Q: The target is an antirestriction protein from Ackermannviridae sp., with this sequence: MTTTIREYIKDNCHIDYDAVIAYFESGYCNVEVDIDFEYDDEKEAGEFEISEDYDDYYSEIDLQKELADALIEKAEENYQCDDDGFEDMVNELYIDPCIEGAANPDTIYRYFDYDSFRRDLLMGDYFEHNGYYFLAY

The starting minibinder is: PRNRLTVELIPGAPVDLDETLDVIRRAIREARAAFAADPDAVVEVELRDPDGRVAARVRVERLPR

The predicted pose of the binder on its target:
Amino acid sequence: MTTTIREYIKDNCHIDYDAVIAYFESGYCNVEVDIDFEYDDEKEAGEFEISEDYDDYYSEIDLQKELADALIEKAEENYQCDDDGFEDMVNELYIDPCIEGAANPDTIYRYFDYDSFRRDLLMGDYFEHNGYYFLAY
Amino acid sequence: PRNRLTVELIPGAPVDLDETLDVIRRAIREARAAFAADPDAVVEVELRDPDGRVAARVRVERLPR
Repeated sequence: MTTTIREYIKDNCHIDYDAVIAYFESGYCNVEVDIDFEYDDEKEAGEFEISEDYDDYYSEIDLQKELADALIEKAEENYQCDDDGFEDMVNELYIDPCIEGAANPDTIYRYFDYDSFRRDLLMGDYFEHNGYYFLAY
Repeated sequence: PRNRLTVELIPGAPVDLDETLDVIRRAIREARAAFAADPDAVVEVELRDPDGRVAARVRVERLPR
């Protein structure tokens, strides 16, 4: 049962599966899905459900696919990097614009305090979970 | 789509995807019954950790037409 949602995530996500799961486990995730379920008011109210798929839910497979899609979308929208990519992300977004045209840019990268900057980012609009970095929205 | 299902997770609380899916199933079942009686109902079901703290909230509500 749970194998279906995890397999669907693995088959359809464009970032690491573990990053998608880390996003969910972080507790920063807020997932919304628009779902259909109906009842047939030709019968008395509450007597009939239109689900054809074995239980009281809108199709179990449809539910899991829609939840997986929503989770993937939110995770990928907010994903920034993993631990291995963190310094590159800082270089590209925060350092490079400030040192455009410098004679010795490698000297700047060598002495930059990435650990302190990481702490500042994580106090702001970023969070990290299991080695994966996301925007907090 | 006639309904919106929202999963709100709580930062720092342990969250298991399989347990959350079980809560989602319950919320949908309760919403179907509630909407039959009151289409303006809002159903909210909580996943609690072993200490009784809320780890997730699942909300189902009818979308406006």

Every structure and binding outcome here is a computed prediction, not a measurement.

The first round makes L5W and F35R. Binder Leu5 pairs its backbone with target Val33 and rests against Val33 and Ile35, while binder Phe35 lies on target Phe37. What happens?

A: Predicted binding is weaker, so the starting design remains the parent, the best design so far, on which new mutations are made. The binder shifts, with Trp5 pairing with target Ile35 and touching Ser59 and Leu63. Arg35 only grazes target Asp55. Added bulk in the strand or the lost aromatic contact could be responsible.

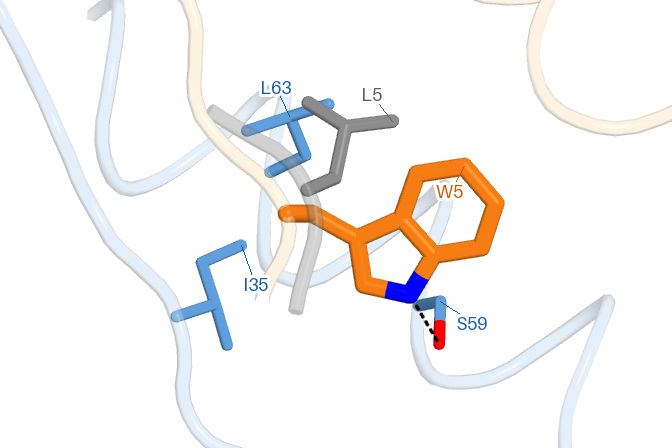
L5W near target Ile35, Ser59 and Leu63, with the old binder overlaid on the new pose, the old side chain gray, the new one orange and target residues blue. The close-ups each come from a single predicted structure, whose polar contacts are dashed; a bond that most other predictions lack is treated as absent in the text.

Q: What about V15F with D18T? Binder Val15 touches target Phe24, and binder Asp18 meets target Thr2 and forms a salt bridge with Arg6.

A: Predicted affinity falls. Phe15 reaches target Leu71 as well as Phe24, but Thr18 has no lasting contact, and binder Leu9 leaves target Phe24. Losing the salt bridge may cost more than the new ring provides.

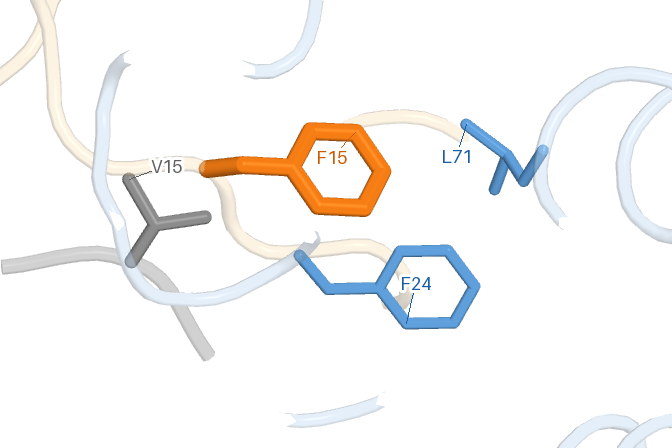
V15F beside target Phe24 and Leu71.

Q: Next come L5R and T6I. Binder Leu5 sits against target Val33 and Ile35, and binder Thr6 against target Glu32.

A: The pair is predicted to be harmful. Arg5 pairs with the backbone of target Ile35 and lies against Phe37 and Leu63, while Ile6 still touches Glu32. A charge probably suits those nonpolar neighbors poorly, though Ile6 also gives up a hydroxyl beside an acidic residue.

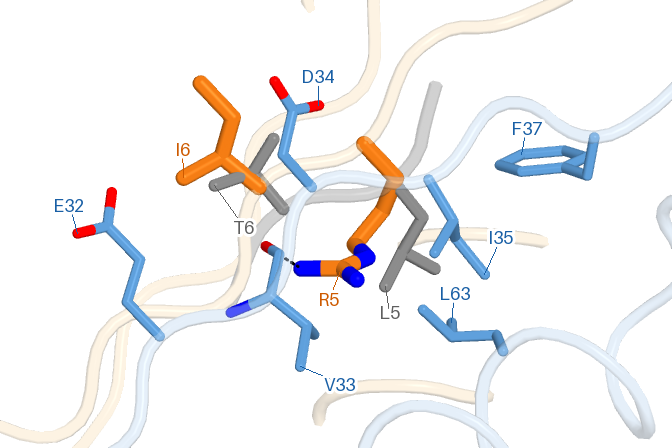
L5R and T6I along target Glu32 to Ile35, Phe37 and Leu63, with the old binder overlaid on the new pose.

Q: Binder Arg32 and Val60 both contact target Phe37. How do R32Y and V60F fare?

A: Predicted affinity is about the same, and the parent stays. Tyr32 lies on target Tyr39, and Phe60 covers Ile35 and Phe37. This patch seems to accept the rings without rewarding them.

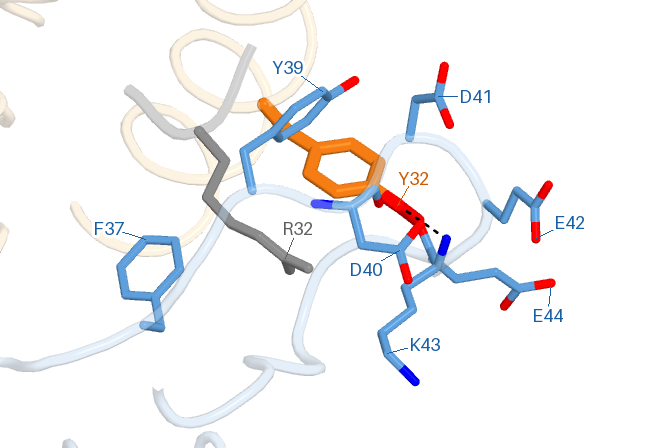
R32Y near target Phe37 and the stretch from Tyr39 to Glu44.

Q: And R2Q with L17P? Binder Arg2 has a salt bridge to target Glu38, and binder Leu17 nestles against target Ile5, Arg6 and Phe24.

A: This variant is less likely to bind, by the model, and its placement is too uncertain to read contacts from. Glutamine removes a charge, while proline replaces a well-placed nonpolar side chain and may disturb the helix.

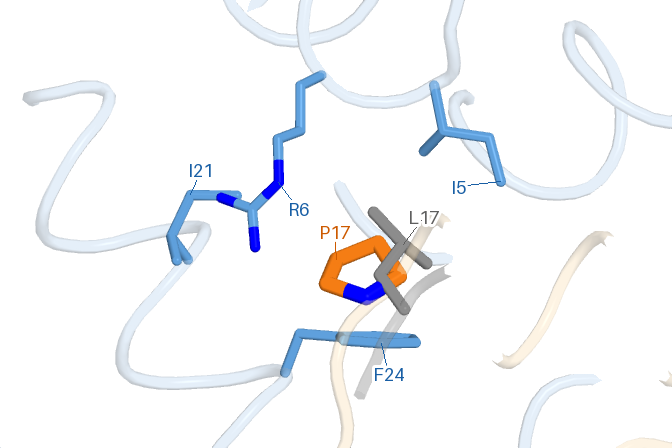
L17P with target Ile5, Arg6, Ile21 and Phe24.

Q: The next round is R4M and L9W. Binder Arg4 forms a salt bridge with target Asp34, and binder Leu9 touches target Phe24, Gly27 and Cys29.

A: Predicted affinity is lower. Trp9 keeps those neighbors and adds target Asn30 and Val31, but Met4 merely brushes Glu32 to Asp34. The missing salt bridge is a plausible cause, though tryptophan could also be too large.

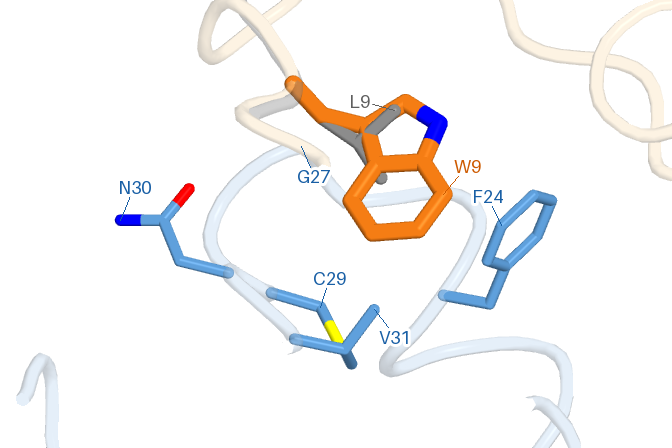
L9W among target Phe24, Gly27, Cys29, Asn30 and Val31.

Q: Suppose those residues, binder Arg4 by target Asp34 and binder Leu9 by target Phe24, instead undergo R4E and L9K?

A: Predicted binding weakens, and no reliable pose emerges. Glu4 would probably face repulsion from the target's acidic strand, and Lys9 would bring a charge into a largely nonpolar site.

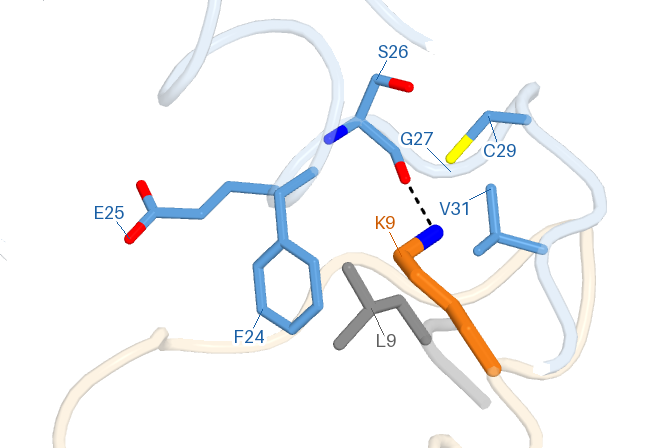
L9K with target Phe24 to Gly27, Cys29 and Val31.

Q: What do P1R and D18A do? Binder Pro1 rests on target Asp34, and binder Asp18 pairs with target Arg6.

A: Together they are predicted to be harmful. Arg1 only skims the target between Phe37 and Asp41, and Ala18 holds no steady contact. Binder Arg4 also loses its bridge to target Asp34. This second loss without an acid at position 18 suggests that the charge there matters.

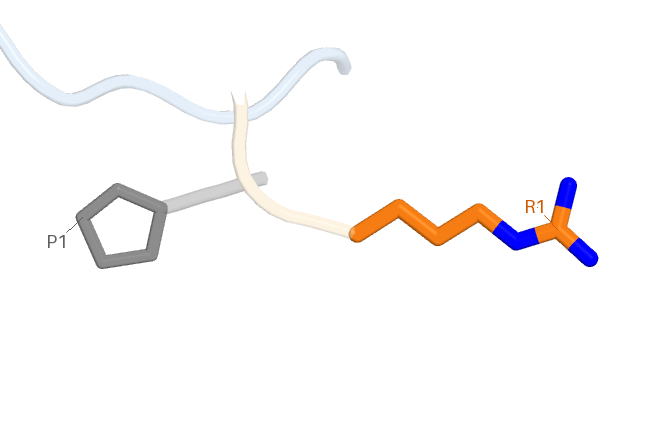
P1R, with the old binder overlaid on the new pose and no target residue close enough to draw.

Q: Now take L17R and R25L. Binder Leu17 contacts target Ile5, Arg6 and Phe24, while binder Arg25 touches target Met1 and bridges to Glu60.

A: Predicted affinity falls sharply, and the binder has no dependable placement. Arg17 would put a positive charge beside target Arg6 and two nonpolar residues, a likely mismatch. Leu25 also cannot form the salt bridge.

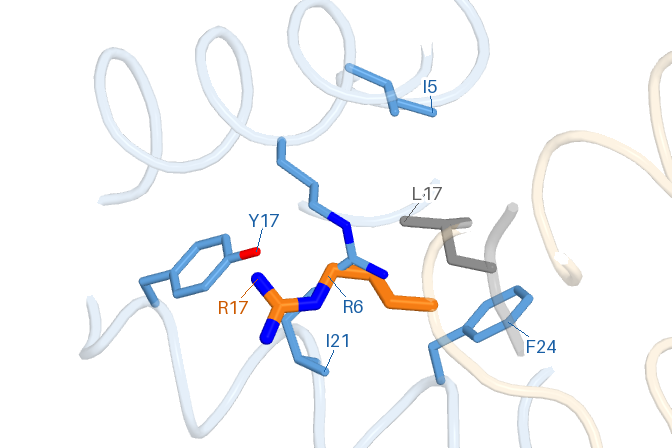
L17R near target Ile5, Arg6, Tyr17, Ile21 and Phe24, with the variant overlaid on the parent's pose.

Q: How about L17S and R25M, again replacing the binder leucine on target Phe24 and the binder arginine paired with target Glu60?

A: Predicted binding is weaker, and the pose moves. Met25 touches target Phe48 and Glu60, but Ser17 finds no stable partner. Binder Asp18 loses target Arg6, and binder Thr20 leaves target Phe24. Serine is probably too small and polar to anchor this end of the helix.

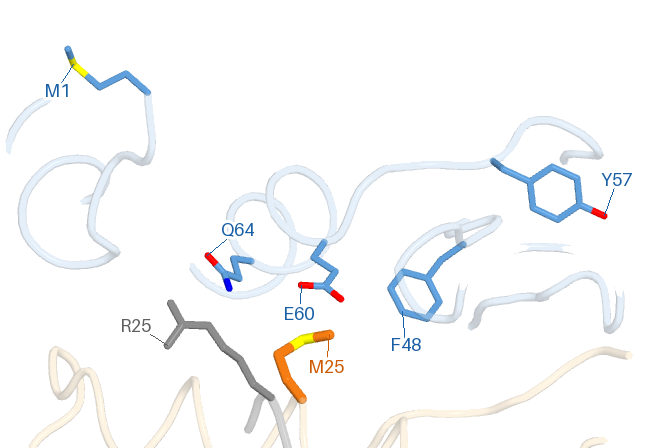
R25M with target Met1, Phe48, Tyr57, Glu60 and Gln64.

Q: Next are P1G and E8R. Binder Pro1 lies on target Asp34, and binder Glu8 just grazes target Asn30.

A: Predicted affinity rises, and this becomes the parent. Arg8 lies against target Glu32, while Gly1 makes only glancing contact with Phe37 and Glu38. The binder's strand sits two residues further along the target's, with binder Leu5 pairing with target Ile35, binder Arg4 bridging to target Asp36, and binder Thr6 hydrogen bonding to target Asp34. Each of these also appears in a variant predicted to be weaker, so they are not the whole explanation. Trading an acid for a base beside an acidic strand probably helps, though glycine's flexibility may contribute.

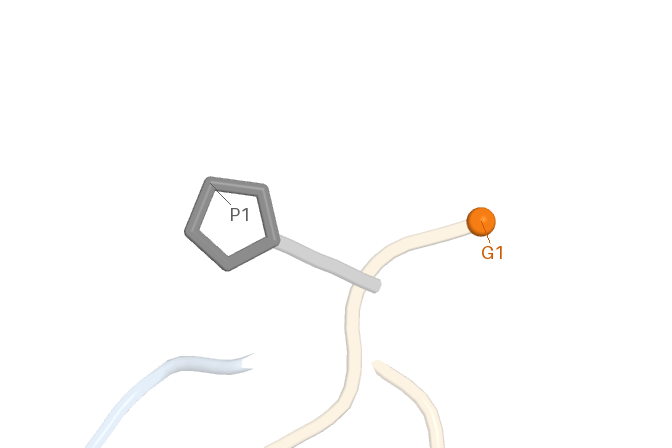
P1G, with the old binder overlaid on the new pose and no target residue within drawing range.

Q: On this parent, binder Leu5 touches target Ile35, Phe37 and Leu63, and binder Ile24 barely reaches target Leu67. What follows from L5I and I24V?

A: The variant is less likely to bind, by the model. Ile5 keeps its backbone pairing but loses side-chain contact with target Ile35, and Val24 only brushes target Leu63. Leucine's shape may fit better, or the smaller valine may leave a gap.

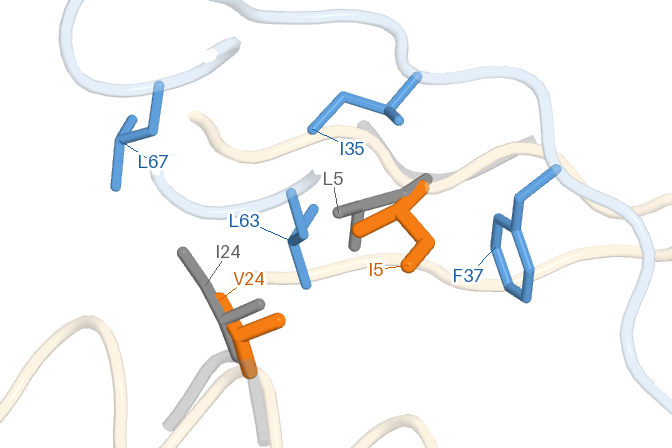
L5I and I24V with target Ile35, Phe37, Leu63 and Leu67.

Q: And R2L with R25Y? Binder Arg2 now bridges to target Asp36 and touches Glu38, while binder Arg25 bridges to target Glu60.

A: They are predicted to be harmless but bring no gain, so the parent is kept. Leu2 rests on target Phe37 and Glu38. Tyr25 meets target Gly46 and Phe48 and hydrogen bonds to Gln64. Either the two salt bridges are dispensable or the new contacts make up for them.

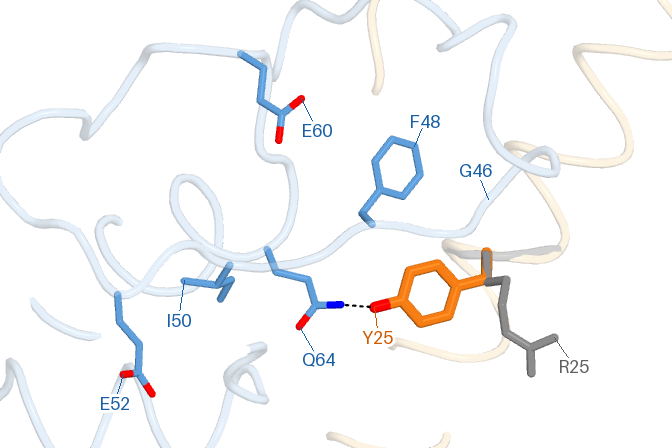
R25Y among target Gly46, Phe48, Ile50, Glu52, Glu60 and Gln64.

Q: What about G1R and G12N? Binder Gly1 skims target Phe37 and Glu38, and binder Gly12 makes a backbone hydrogen bond with target Gly27.

A: Predicted affinity drops. Arg1 gains a backbone bond with target Tyr39, but Asn12 has no steady contact, and binder Leu5 and Leu9 lose target Leu63 and Cys29, respectively. The loop may need glycine's freedom to reach target Gly27, although Arg1 could share the blame.

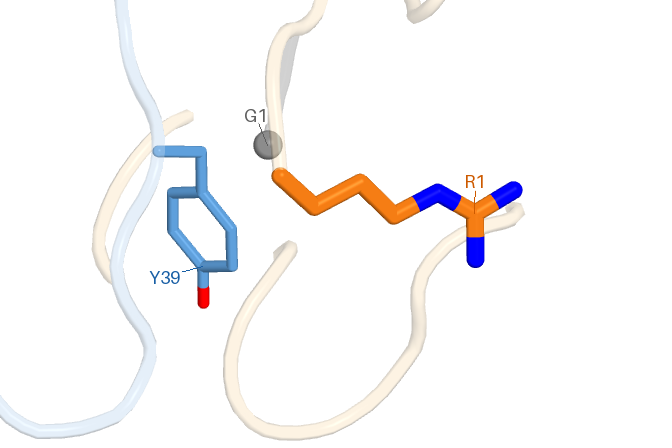
G1R beside target Tyr39.

Q: The next round makes L9F and D18E. Binder Leu9 touches target Phe24 and Cys29 and pairs with the backbone of Val31. Binder Asp18 bridges to target Arg6.

A: Predicted binding is stronger, making this the new parent. Phe9 keeps those interactions and adds side-chain contact with target Val31 and Leu67, while Glu18 preserves the salt bridge. Binder Val7 also gains target Val33, and binder Leu17 gains target Ile5. The ring plausibly fills the nonpolar site better, but the longer acid may help too.

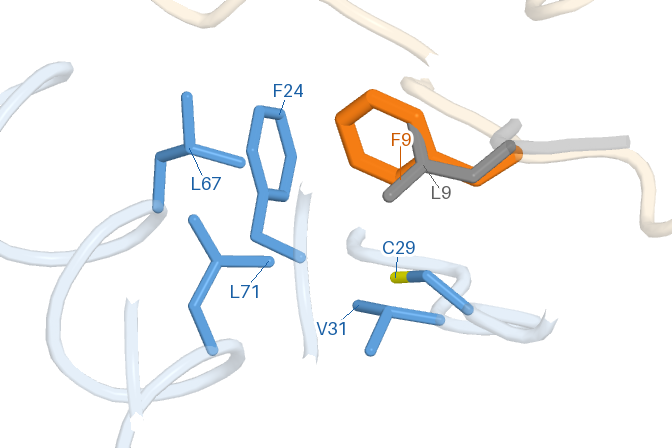
L9F among target Phe24, Cys29, Val31, Leu67 and Leu71.

Q: Binder Leu21 lies against target Ile5 and Gln64, and binder Val60 against target Phe37. How do L21F and V60Y do?

A: Predicted affinity is much lower. Phe21 adds target Leu67 and Tyr60 stays on Phe37, but binder Asn3 loses its hydrogen bond to that residue's backbone, and binder Leu5 loses contact with target Ile35. The larger side chains may push the strand out of place. A ring at position 60 was tolerated earlier, which casts suspicion on Phe21 or the tyrosine hydroxyl.

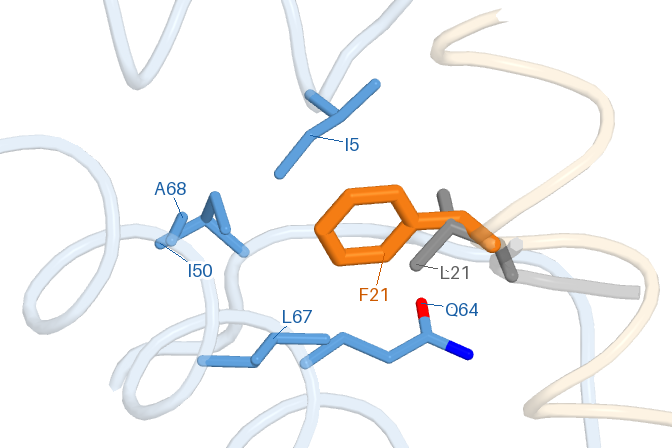
L21F with target Ile5, Ile50, Gln64, Leu67 and Ala68.

Q: What happens with R8E and E18D, which restore two starting residues? Binder Arg8 rests on target Glu32, and binder Glu18 bridges to target Arg6.

A: Predicted binding is far weaker. Asp18 keeps the bridge, but Glu8 hardly touches target Val31 and Glu32, and binder Asn3, Leu5 and Val7 each lose a contact. Repulsion between Glu8 and the acidic target strand is the likelier cause, though the shorter acid at position 18 is not ruled out.

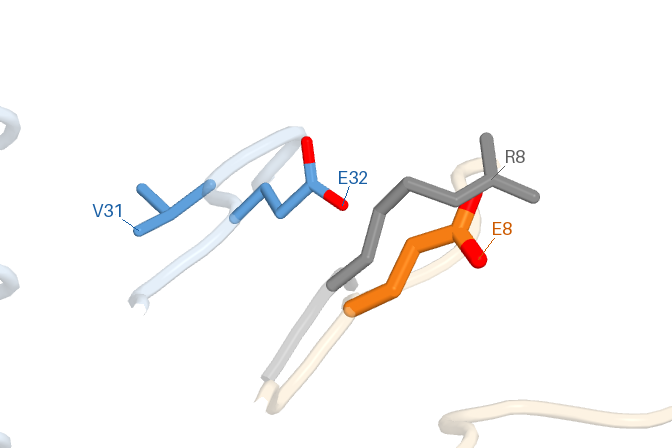
R8E beside target Val31 and Glu32.

Q: And F9V with L17K? Binder Phe9 contacts target Phe24, Cys29, Val31 and Leu67, while binder Leu17 contacts target Ile5, Arg6 and Phe24.

A: The pair is predicted to be very harmful, with no trustworthy pose. Valine probably underfills its site, and lysine would bring a like charge near target Arg6. Two nonpolar contacts with target Phe24 are altered at once.

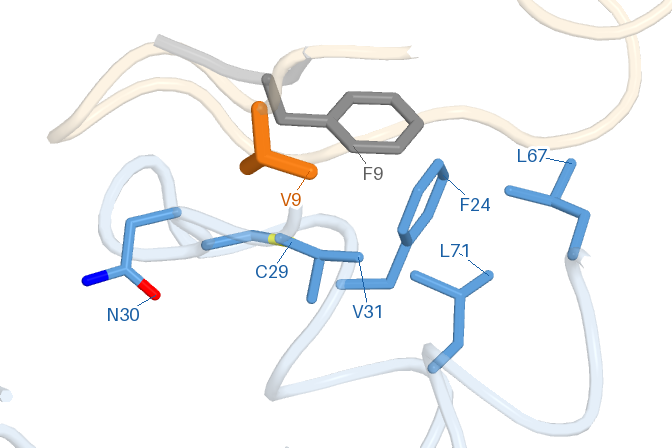
F9V near target Phe24, Cys29, Asn30, Val31, Leu67 and Leu71, with the variant overlaid on the parent's pose.

Q: Which design is best overall?

A: It is the one carrying P1G, E8R, L9F and D18E, with a confidently modelled interface and far higher predicted affinity than the start. Its sequence is: GRNRLTVRFIPGAPVDLEETLDVIRRAIREARAAFAADPDAVVEVELRDPDGRVAARVRVERLPR

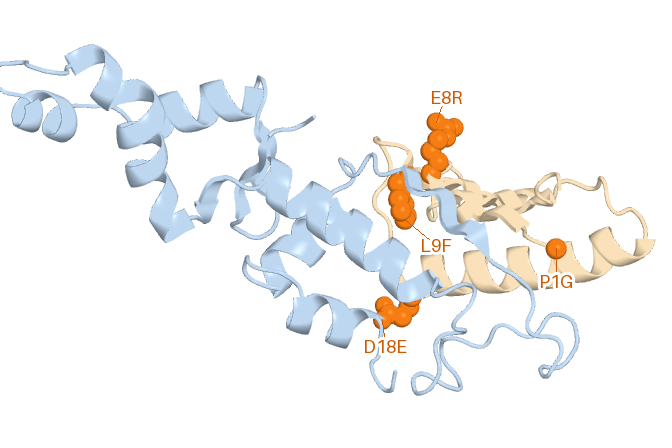
The whole final complex, with the target pale blue, the binder pale orange and side chains that differ from the start as orange spheres.

Q: What does this target want from a binder?

A: The predictions favor a binder strand that pairs its backbone, through Asn3, Leu5, Val7 and Phe9, with target Phe37, Ile35, Val33 and Val31. One face should be nonpolar, with leucine at position 5 and phenylalanine at 9 reaching target Leu63 and Leu67. The other should be basic or polar, with Arg4, Thr6 and Arg8 meeting target Asp36, Asp34 and Glu32.

Beyond the strand, the predictions favor glycine at binder position 12, leucine at 17 against target Ile5 and Phe24, an acid at 18 for target Arg6, and leucine at 21. Binder Ile28, Arg32 and Phe35 gather around target Tyr39, and positions 2, 25, 32 and 60 each tolerate at least one substitution.

Since every round changes two residues, these preferences are inferences. The predictions argue against acids at binder positions 4 and 8, positive charges at 5, 9 and 17, any of the tested replacements for Leu17, and added bulk that gains a contact while loosening the strand.